An arginine projected from a helix at the centre of this binding site, offering a partner both a positive charge and a set of hydrogen-bond donors. The site belonged to 7,8-dihydroneopterin aldolase from Opitutaceae, and the binder was a nanobody. The structures and binding effects described here were predicted by computation, and none was measured in an experiment.

Target sequence: MSTDSITLSRMRFHSCHGALPEEKTRPQPWEVTVTLELPLDEAGRTDDLEKTIDYRRIHEAARAVMEGPPVNLVETLACRIAEDLLRAFAQVRAVSVDVTKLKPPVDFDFDGLKARVRRERK

Starting nanobody: QVQLQESGGGSVQAGGSLTLSCAASGYPFSIYDTGWFRQAPGKENEGVAAIIAFGRDTTYADSVKGRFTISRDNAKDTVYLRMNSLKPEDTAIYYCASAVKFKLKPDTVEYWGQGTQVTVSS

Predicted complex (target, then binder):
């Protein structure tokens, strides 16, 4: 049986994360995508807000981490968002989080650094 | 470890004021609704006030409307209950409570605090 999901795509933030000292005080562009895997059949059948997840709370979970205290790693941001979402929403079977550092401070010509994490409810 | 720690309780004369605080830790506070319940001697738990995670939406029991104000400070992971025009019937143990969907009913609460005593004398 396929797994239903809700996705908030490419939420944009300007935040101070990174291992270099200047990265902790100078905002950089970031993108975050969150996918929550949960059954949607009851919400879709009943048109009942109480049967789904308020996407504003999904955005707030991402915002709280991305606009919170600076961290070193893209991986840290993705892991924290995923763990917070899985804790908050008992009906969610799995969470996938993509965090993209759009302009890392390197000379390479590429479209940024992305970490993707997935956490399942066990 | 989830912890809700109340403070600010005490004794006051009727007509006086108190401000209760609830410091939260161990969970993603910013995506949870938070509020206050109270239990007077020999009475059932009563929902007092709630504030949602985002926006400024608040809910109050009819018995405290106009006298009590709930607020939150996300920088300190803290919720406040400012209680004015206190009456002897406000005497109770006050409990901080938190849940993703908060409805001022005890069965909706996910996390409870330890309680703080408020005593209002005639």

Residues were numbered sequentially along each chain, without an antibody numbering scheme. The arginine, target R57, formed a salt bridge with the nanobody's D33 and hydrogen bonds with the backbones of its I31 and V100. Around it, the nanobody's binding loops (CDR1 to CDR3) met charged target residues, including E50, R56, E60 and R87, and the nonpolar A61, A88 and F89. The starting design served as the first lead.

## Trial 1: G26E/D33T

The CDR1 pair G26E/D33T made predicted binding much weaker. The backbone of G26 had hydrogen-bonded to target R87, while D33 had paired with target R57. The variant could not be placed reliably on the target, so its contacts were unknown. Threonine cannot form a salt bridge, a plausible cause, but losing a flexible glycine may also have mattered.

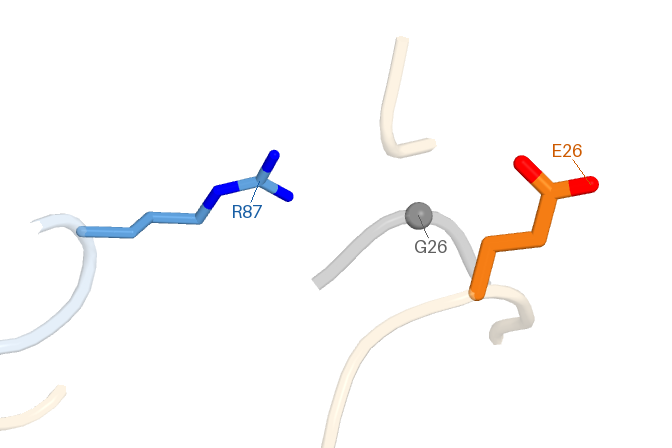
G26E near target R87, with the variant laid onto the earlier pose; in the close-ups, old side chains are gray, new ones orange and target residues blue. The close-ups each come from a single predicted structure, whose polar contacts are dashed; the description keeps to bonds found in a majority of the models.

## Trial 2: K101N/E110Q

With K101N/E110Q in CDR3, predicted affinity was higher, and the variant became the current lead. N101 gave up the salt bridge and hydrogen bond that lysine had made with target E50, and the nanobody's I31 lost its packing against target A88. However, Q110 hydrogen-bonded to the backbone of A88, where E110 had made no lasting contact. An amide can donate a hydrogen bond to a backbone carbonyl, as a carboxylate cannot. That may have outweighed the losses, although neither mutation was tested alone.

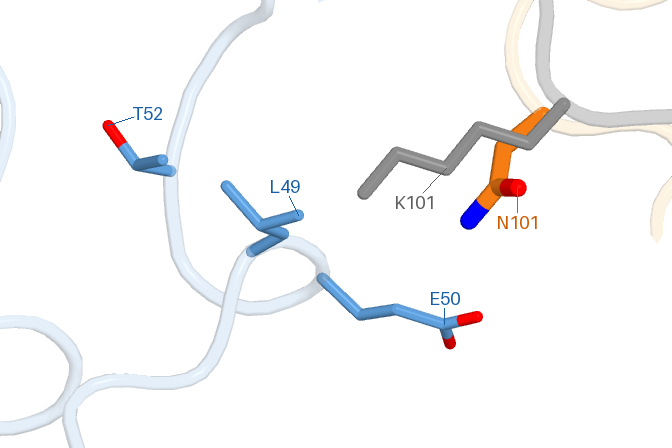
K101N with target L49, E50 and T52.

## Trial 3: R56L

R56L, in the nanobody's CDR2, left predicted binding about the same. Neither arginine nor leucine held a steady contact with the target, which probably explained why charge mattered so little here. The current lead was kept.

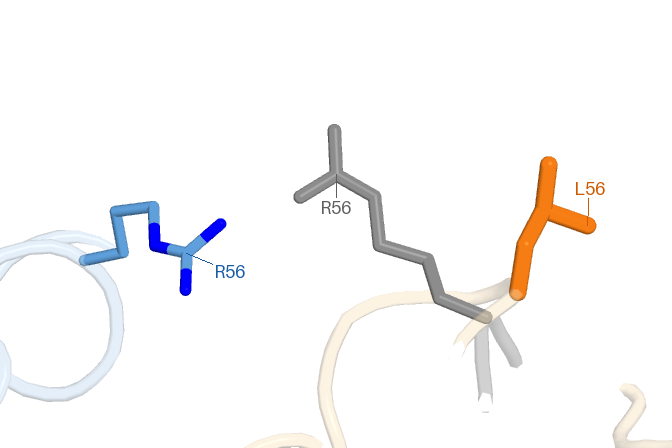
The nanobody mutation R56L with the target's own R56.

## Trial 4: D33S/Q110M

Predicted affinity was far lower for D33S/Q110M. No dependable model of the complex emerged. Serine lacked the charge that D33 had offered target R57, and methionine lacked the amide with which Q110 had bonded to target A88. Either loss, or both, could have been responsible.

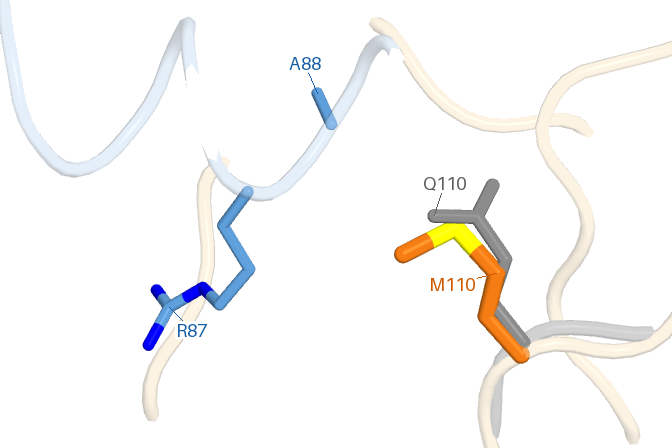
Q110M, laid onto the earlier pose, with target R87 and A88.

## Trial 5: D33E/Y111R

D33E/Y111R gave much weaker predicted binding. Again the nanobody's position on the target was uncertain. Glutamate kept the negative charge but extended it by a methylene group, perhaps too far for target R57. Meanwhile, Y111 had only grazed target R87, and an arginine there might have been repelled. The two effects could not be separated.

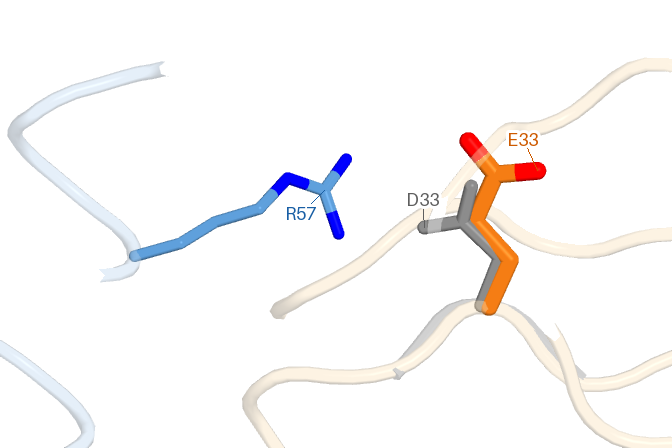
D33E, laid onto the earlier pose, with target R57.

## Trial 6: F54L

Predicted affinity was essentially unchanged by F54L in CDR2, and the mutation was not retained. Phenylalanine had rested against target R56, R57 and E60, while leucine kept the contacts with the arginines. Long charged side chains have nonpolar stems, and an aliphatic residue apparently covered these about as well as a ring.

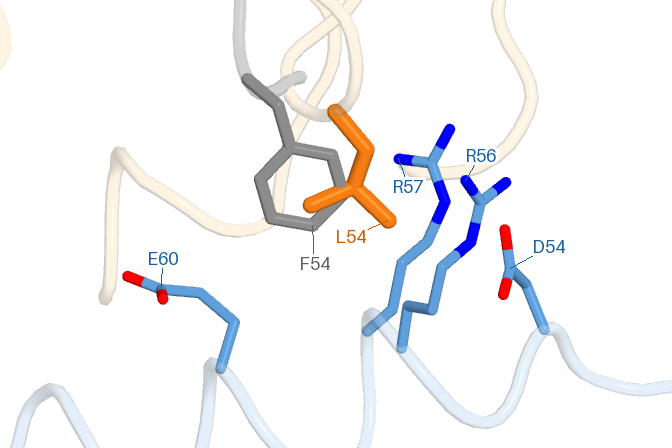
F54L with target D54, R56, R57 and E60.

## Trial 7: F54I/G55D

The neighbouring mutations F54I/G55D produced stronger predicted binding, and both passed into the current lead. Like leucine, I54 lay against target R56 and R57. D55 brushed target R56, which the glycine had not engaged. A carboxylate near that arginine may have added electrostatic attraction even without a salt bridge, but the branched shape of isoleucine could also have contributed.

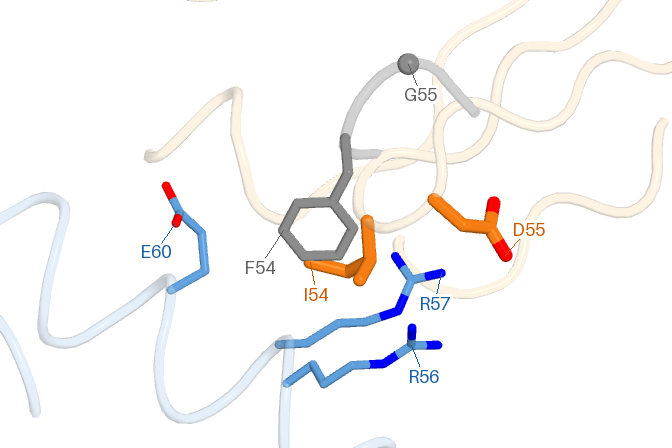
F54I/G55D with target R56, R57 and E60.

## Trial 8: V100A

V100A in CDR3 made no clear difference to predicted binding. Alanine preserved both the backbone hydrogen bond to target R57 and the packing against target A88 and F89, and the nanobody's Q110 gained a hydrogen bond to the backbone of target R87. A smaller side chain thus seemed sufficient, though the current lead kept valine.

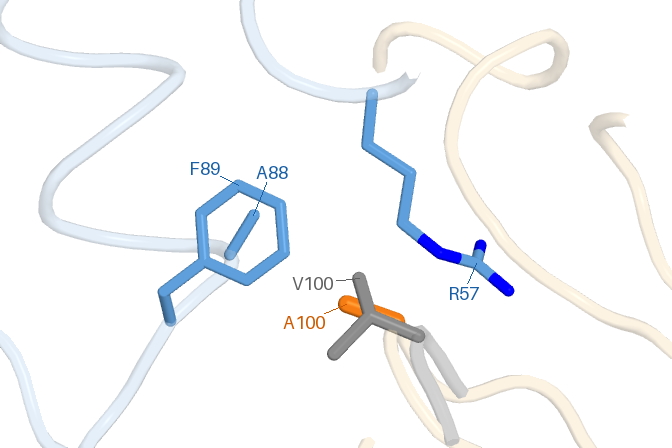
V100A with target R57, A88 and F89.

## Trial 9: I52D

For I52D in CDR2, predicted affinity was higher. Isoleucine had made only glancing contact with target R57, whereas aspartate formed a salt bridge with it. A guanidinium group can engage carboxylates along different edges, so D52 could join the nanobody's D33 in holding the arginine. As a lone mutation, this was good evidence for charge complementarity, and it was carried into the current lead.

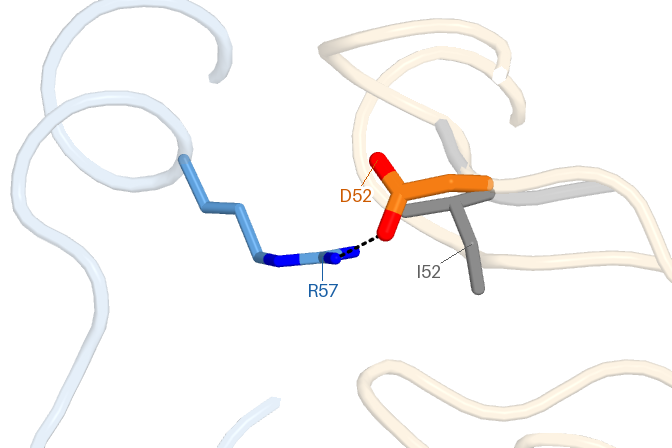
I52D with target R57.

## Trial 10: Y32K/K105R

Y32K/K105R left predicted binding much weaker. Y32 had packed against target A88, while K32 hydrogen-bonded to that residue's backbone instead. Position 105 stayed clear of the target in both forms. The neighbours also rearranged: the nanobody's I31 gained packing with target A88 and F89, and its V100 lost contact with A88 and traded its hydrogen bond to target R57 for packing. Removing the ring and adding positive charge near the target's arginines was the likelier cause, although Y32K was not isolated.

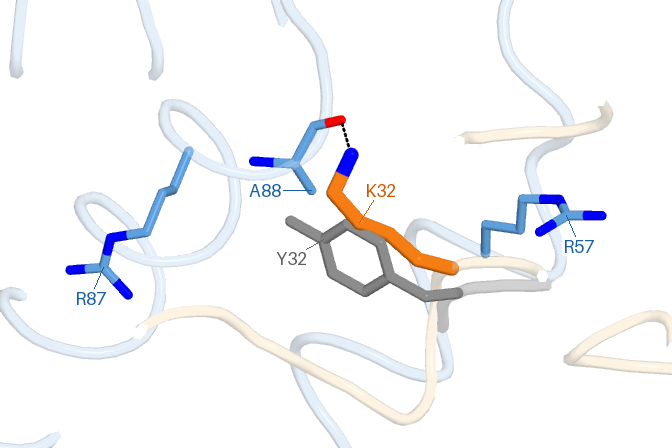
Y32K with target R57, R87 and A88.

## Trial 11: S30T/T108S

With S30T/T108S, predicted affinity held roughly steady, and the current lead stood. Threonine retained a hydroxyl at position 30 and, like serine, hydrogen-bonded to target E60 and packed against it. Position 108 in CDR3 had no persistent target contact before or after.

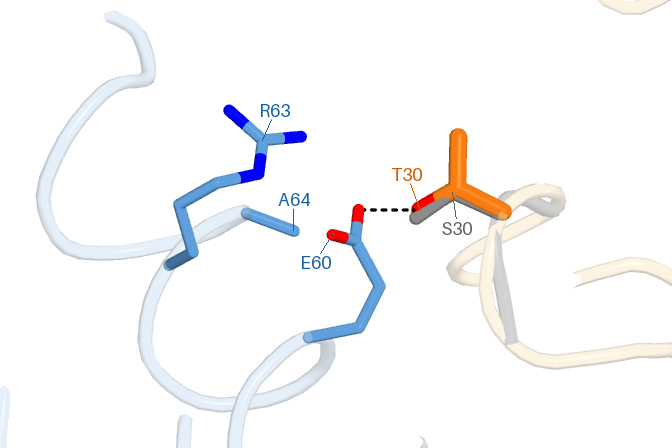
S30T from the paired variant, with target E60, R63 and A64.

## Trial 12: S30T

S30T alone left predicted binding about level with the current lead, which kept serine. The contacts with target E60 persisted, suggesting that the extra methyl group was tolerated but added little. The result also implied that T108S had been close to neutral.

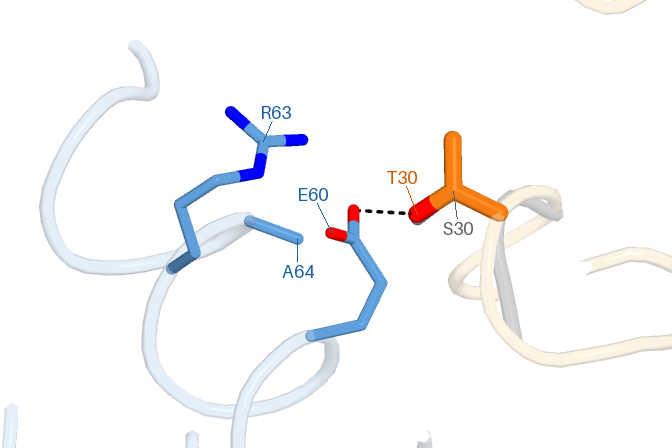
S30T alone, with target E60, R63 and A64.

## Trial 13: S30A/Y32P

Predicted binding was far weaker after S30A/Y32P. The modelling settled on no trustworthy arrangement of the two proteins. Alanine removed the hydroxyl that had served target E60, and proline replaced the ring that had lain against target A88. Proline also restricts the backbone and might have distorted CDR1 between I31 and D33, both partners of target R57.

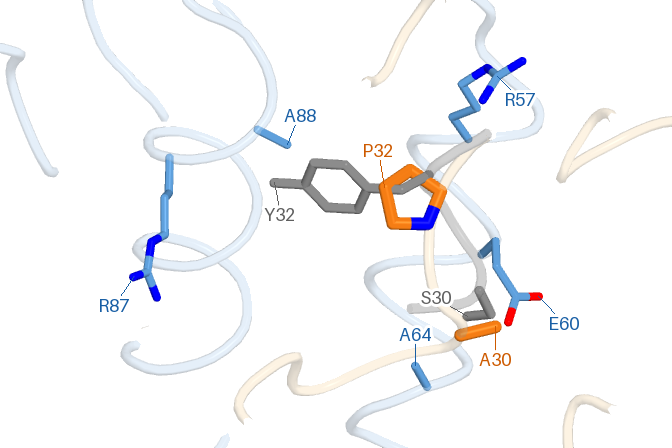
S30A/Y32P, laid onto the earlier pose, with target R57, E60, A64, R87 and A88.

## Trial 14: I31F

The single mutation I31F made predicted affinity much lower. Phenylalanine kept the backbone hydrogen bond to target R57 and the packing against target E60 and A61, and even reached target A88. These contacts did not explain the result. The larger, rigid ring may have fitted poorly against the helices.

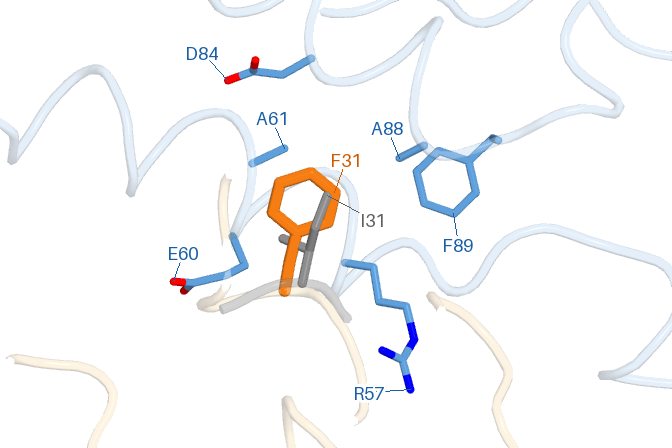
I31F with target R57, E60, A61, D84, A88 and F89.

## Trial 15: S30Q/I31F

S30Q/I31F yielded much weaker predicted binding. This time no convincing bound position was found. Glutamine put a longer side chain where a short hydroxyl had met target E60, but I31F had already been costly alone, so the effect of S30Q remained unknown.

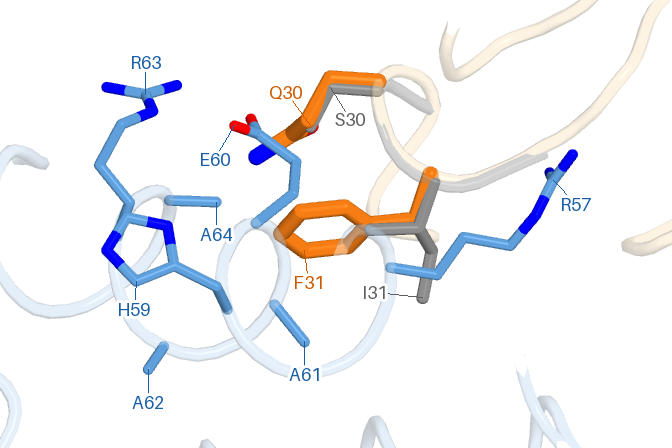
S30Q/I31F, laid onto the earlier pose, with target R57, H59, E60, A61, A62, R63 and A64.

## Trial 16: A53E

Predicted affinity was far lower with A53E in CDR2. Alanine had lightly touched target R57, but the glutamate ended up close to target E60, while the nanobody's V100 gained packing against R57. Repulsion between the carboxylates was the probable cause. An acid had suited position 52, yet one residue along it met a like charge.

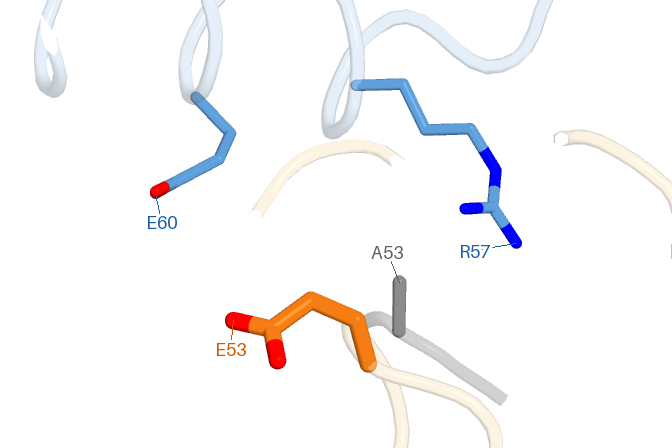
A53E with target R57 and E60.

## Trial 17: I54W/Q110I

For I54W/Q110I, predicted binding was much weaker. Tryptophan still lay against target R56 and R57 but lacked the contact with target E60 that I54 made in the current lead. I110 merely skimmed target R87 and A88, without glutamine's hydrogen bond. The salt bridge from the nanobody's D52 to R57 also disappeared, while its V100 and Y111 gained packing against R57 and R87, respectively. That packing apparently could not replace the polar bonds, though neither mutation could be blamed alone.

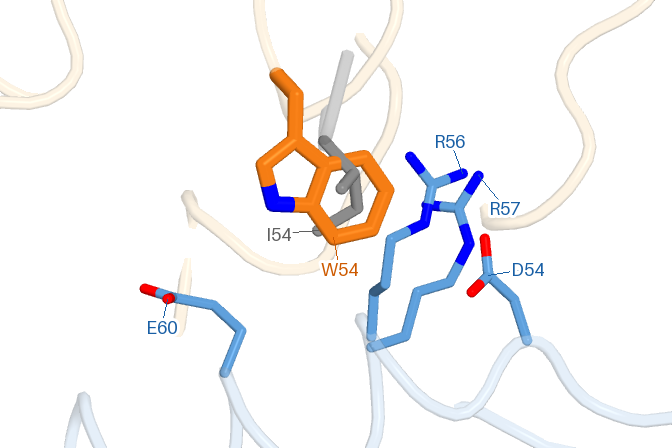
I54W with target D54, R56, R57 and E60.

## Trial 18: N101S

N101S left predicted affinity much as it was and was not adopted. Asparagine had made only marginal contact with target E50, and serine made none that lasted, so there was probably little to lose.

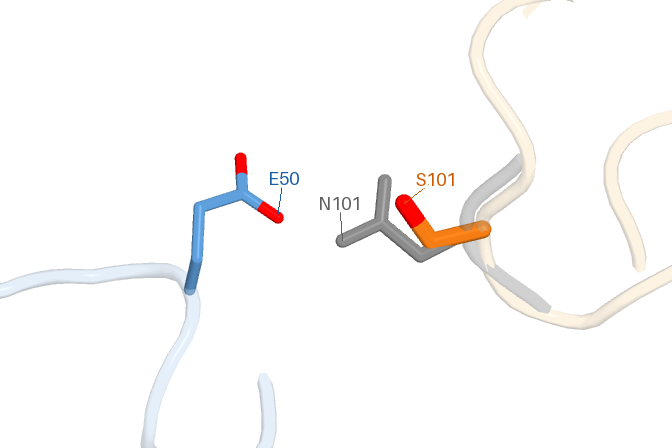
N101S with target E50.

## The final design

The best design overall came from trial 9 and carried I52D/F54I/G55D/K101N/E110Q. Its predicted binding was much stronger than that of the starting nanobody, and its interface was modelled with moderate confidence.

Final nanobody: QVQLQESGGGSVQAGGSLTLSCAASGYPFSIYDTGWFRQAPGKENEGVAAIDAIDRDTTYADSVKGRFTISRDNAKDTVYLRMNSLKPEDTAIYYCASAVNFKLKPDTVQYWGQGTQVTVSS

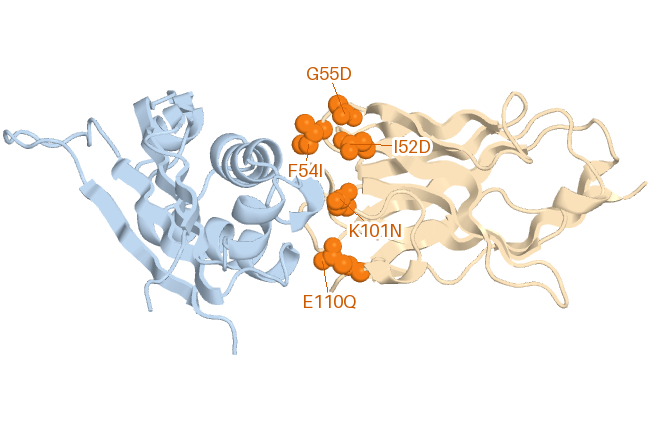
The final complex, with the target in pale blue, the nanobody in pale orange and the side chains that differ from the start as orange spheres.

Above all, the predictions favored surrounding target R57 with aspartates at nanobody positions 33 and 52 and with backbone hydrogen bonds from positions 31 and 100. Every variant that replaced D33 fared badly, although each carried another mutation. Target R56 and R57 accepted a medium-sized hydrophobic residue at position 54, with isoleucine preferred in combination with D55. Target E60 was well served by serine or threonine at position 30.

Elsewhere on the nanobody, the favored design kept I31 against target E60 and A61, Y32 against A88, and a small nonpolar residue at position 100 against A88 and F89. Q110 bonded to the backbone of A88, while G26 and P28 met target R87 and D84. The nanobody's salt bridge to target E50 appeared dispensable.

The predictions argued most directly against phenylalanine at nanobody position 31 and glutamate at position 53, beside target E60. Evidence from paired mutations also discouraged lysine or proline at position 32, tryptophan at 54 and nonpolar replacements for Q110.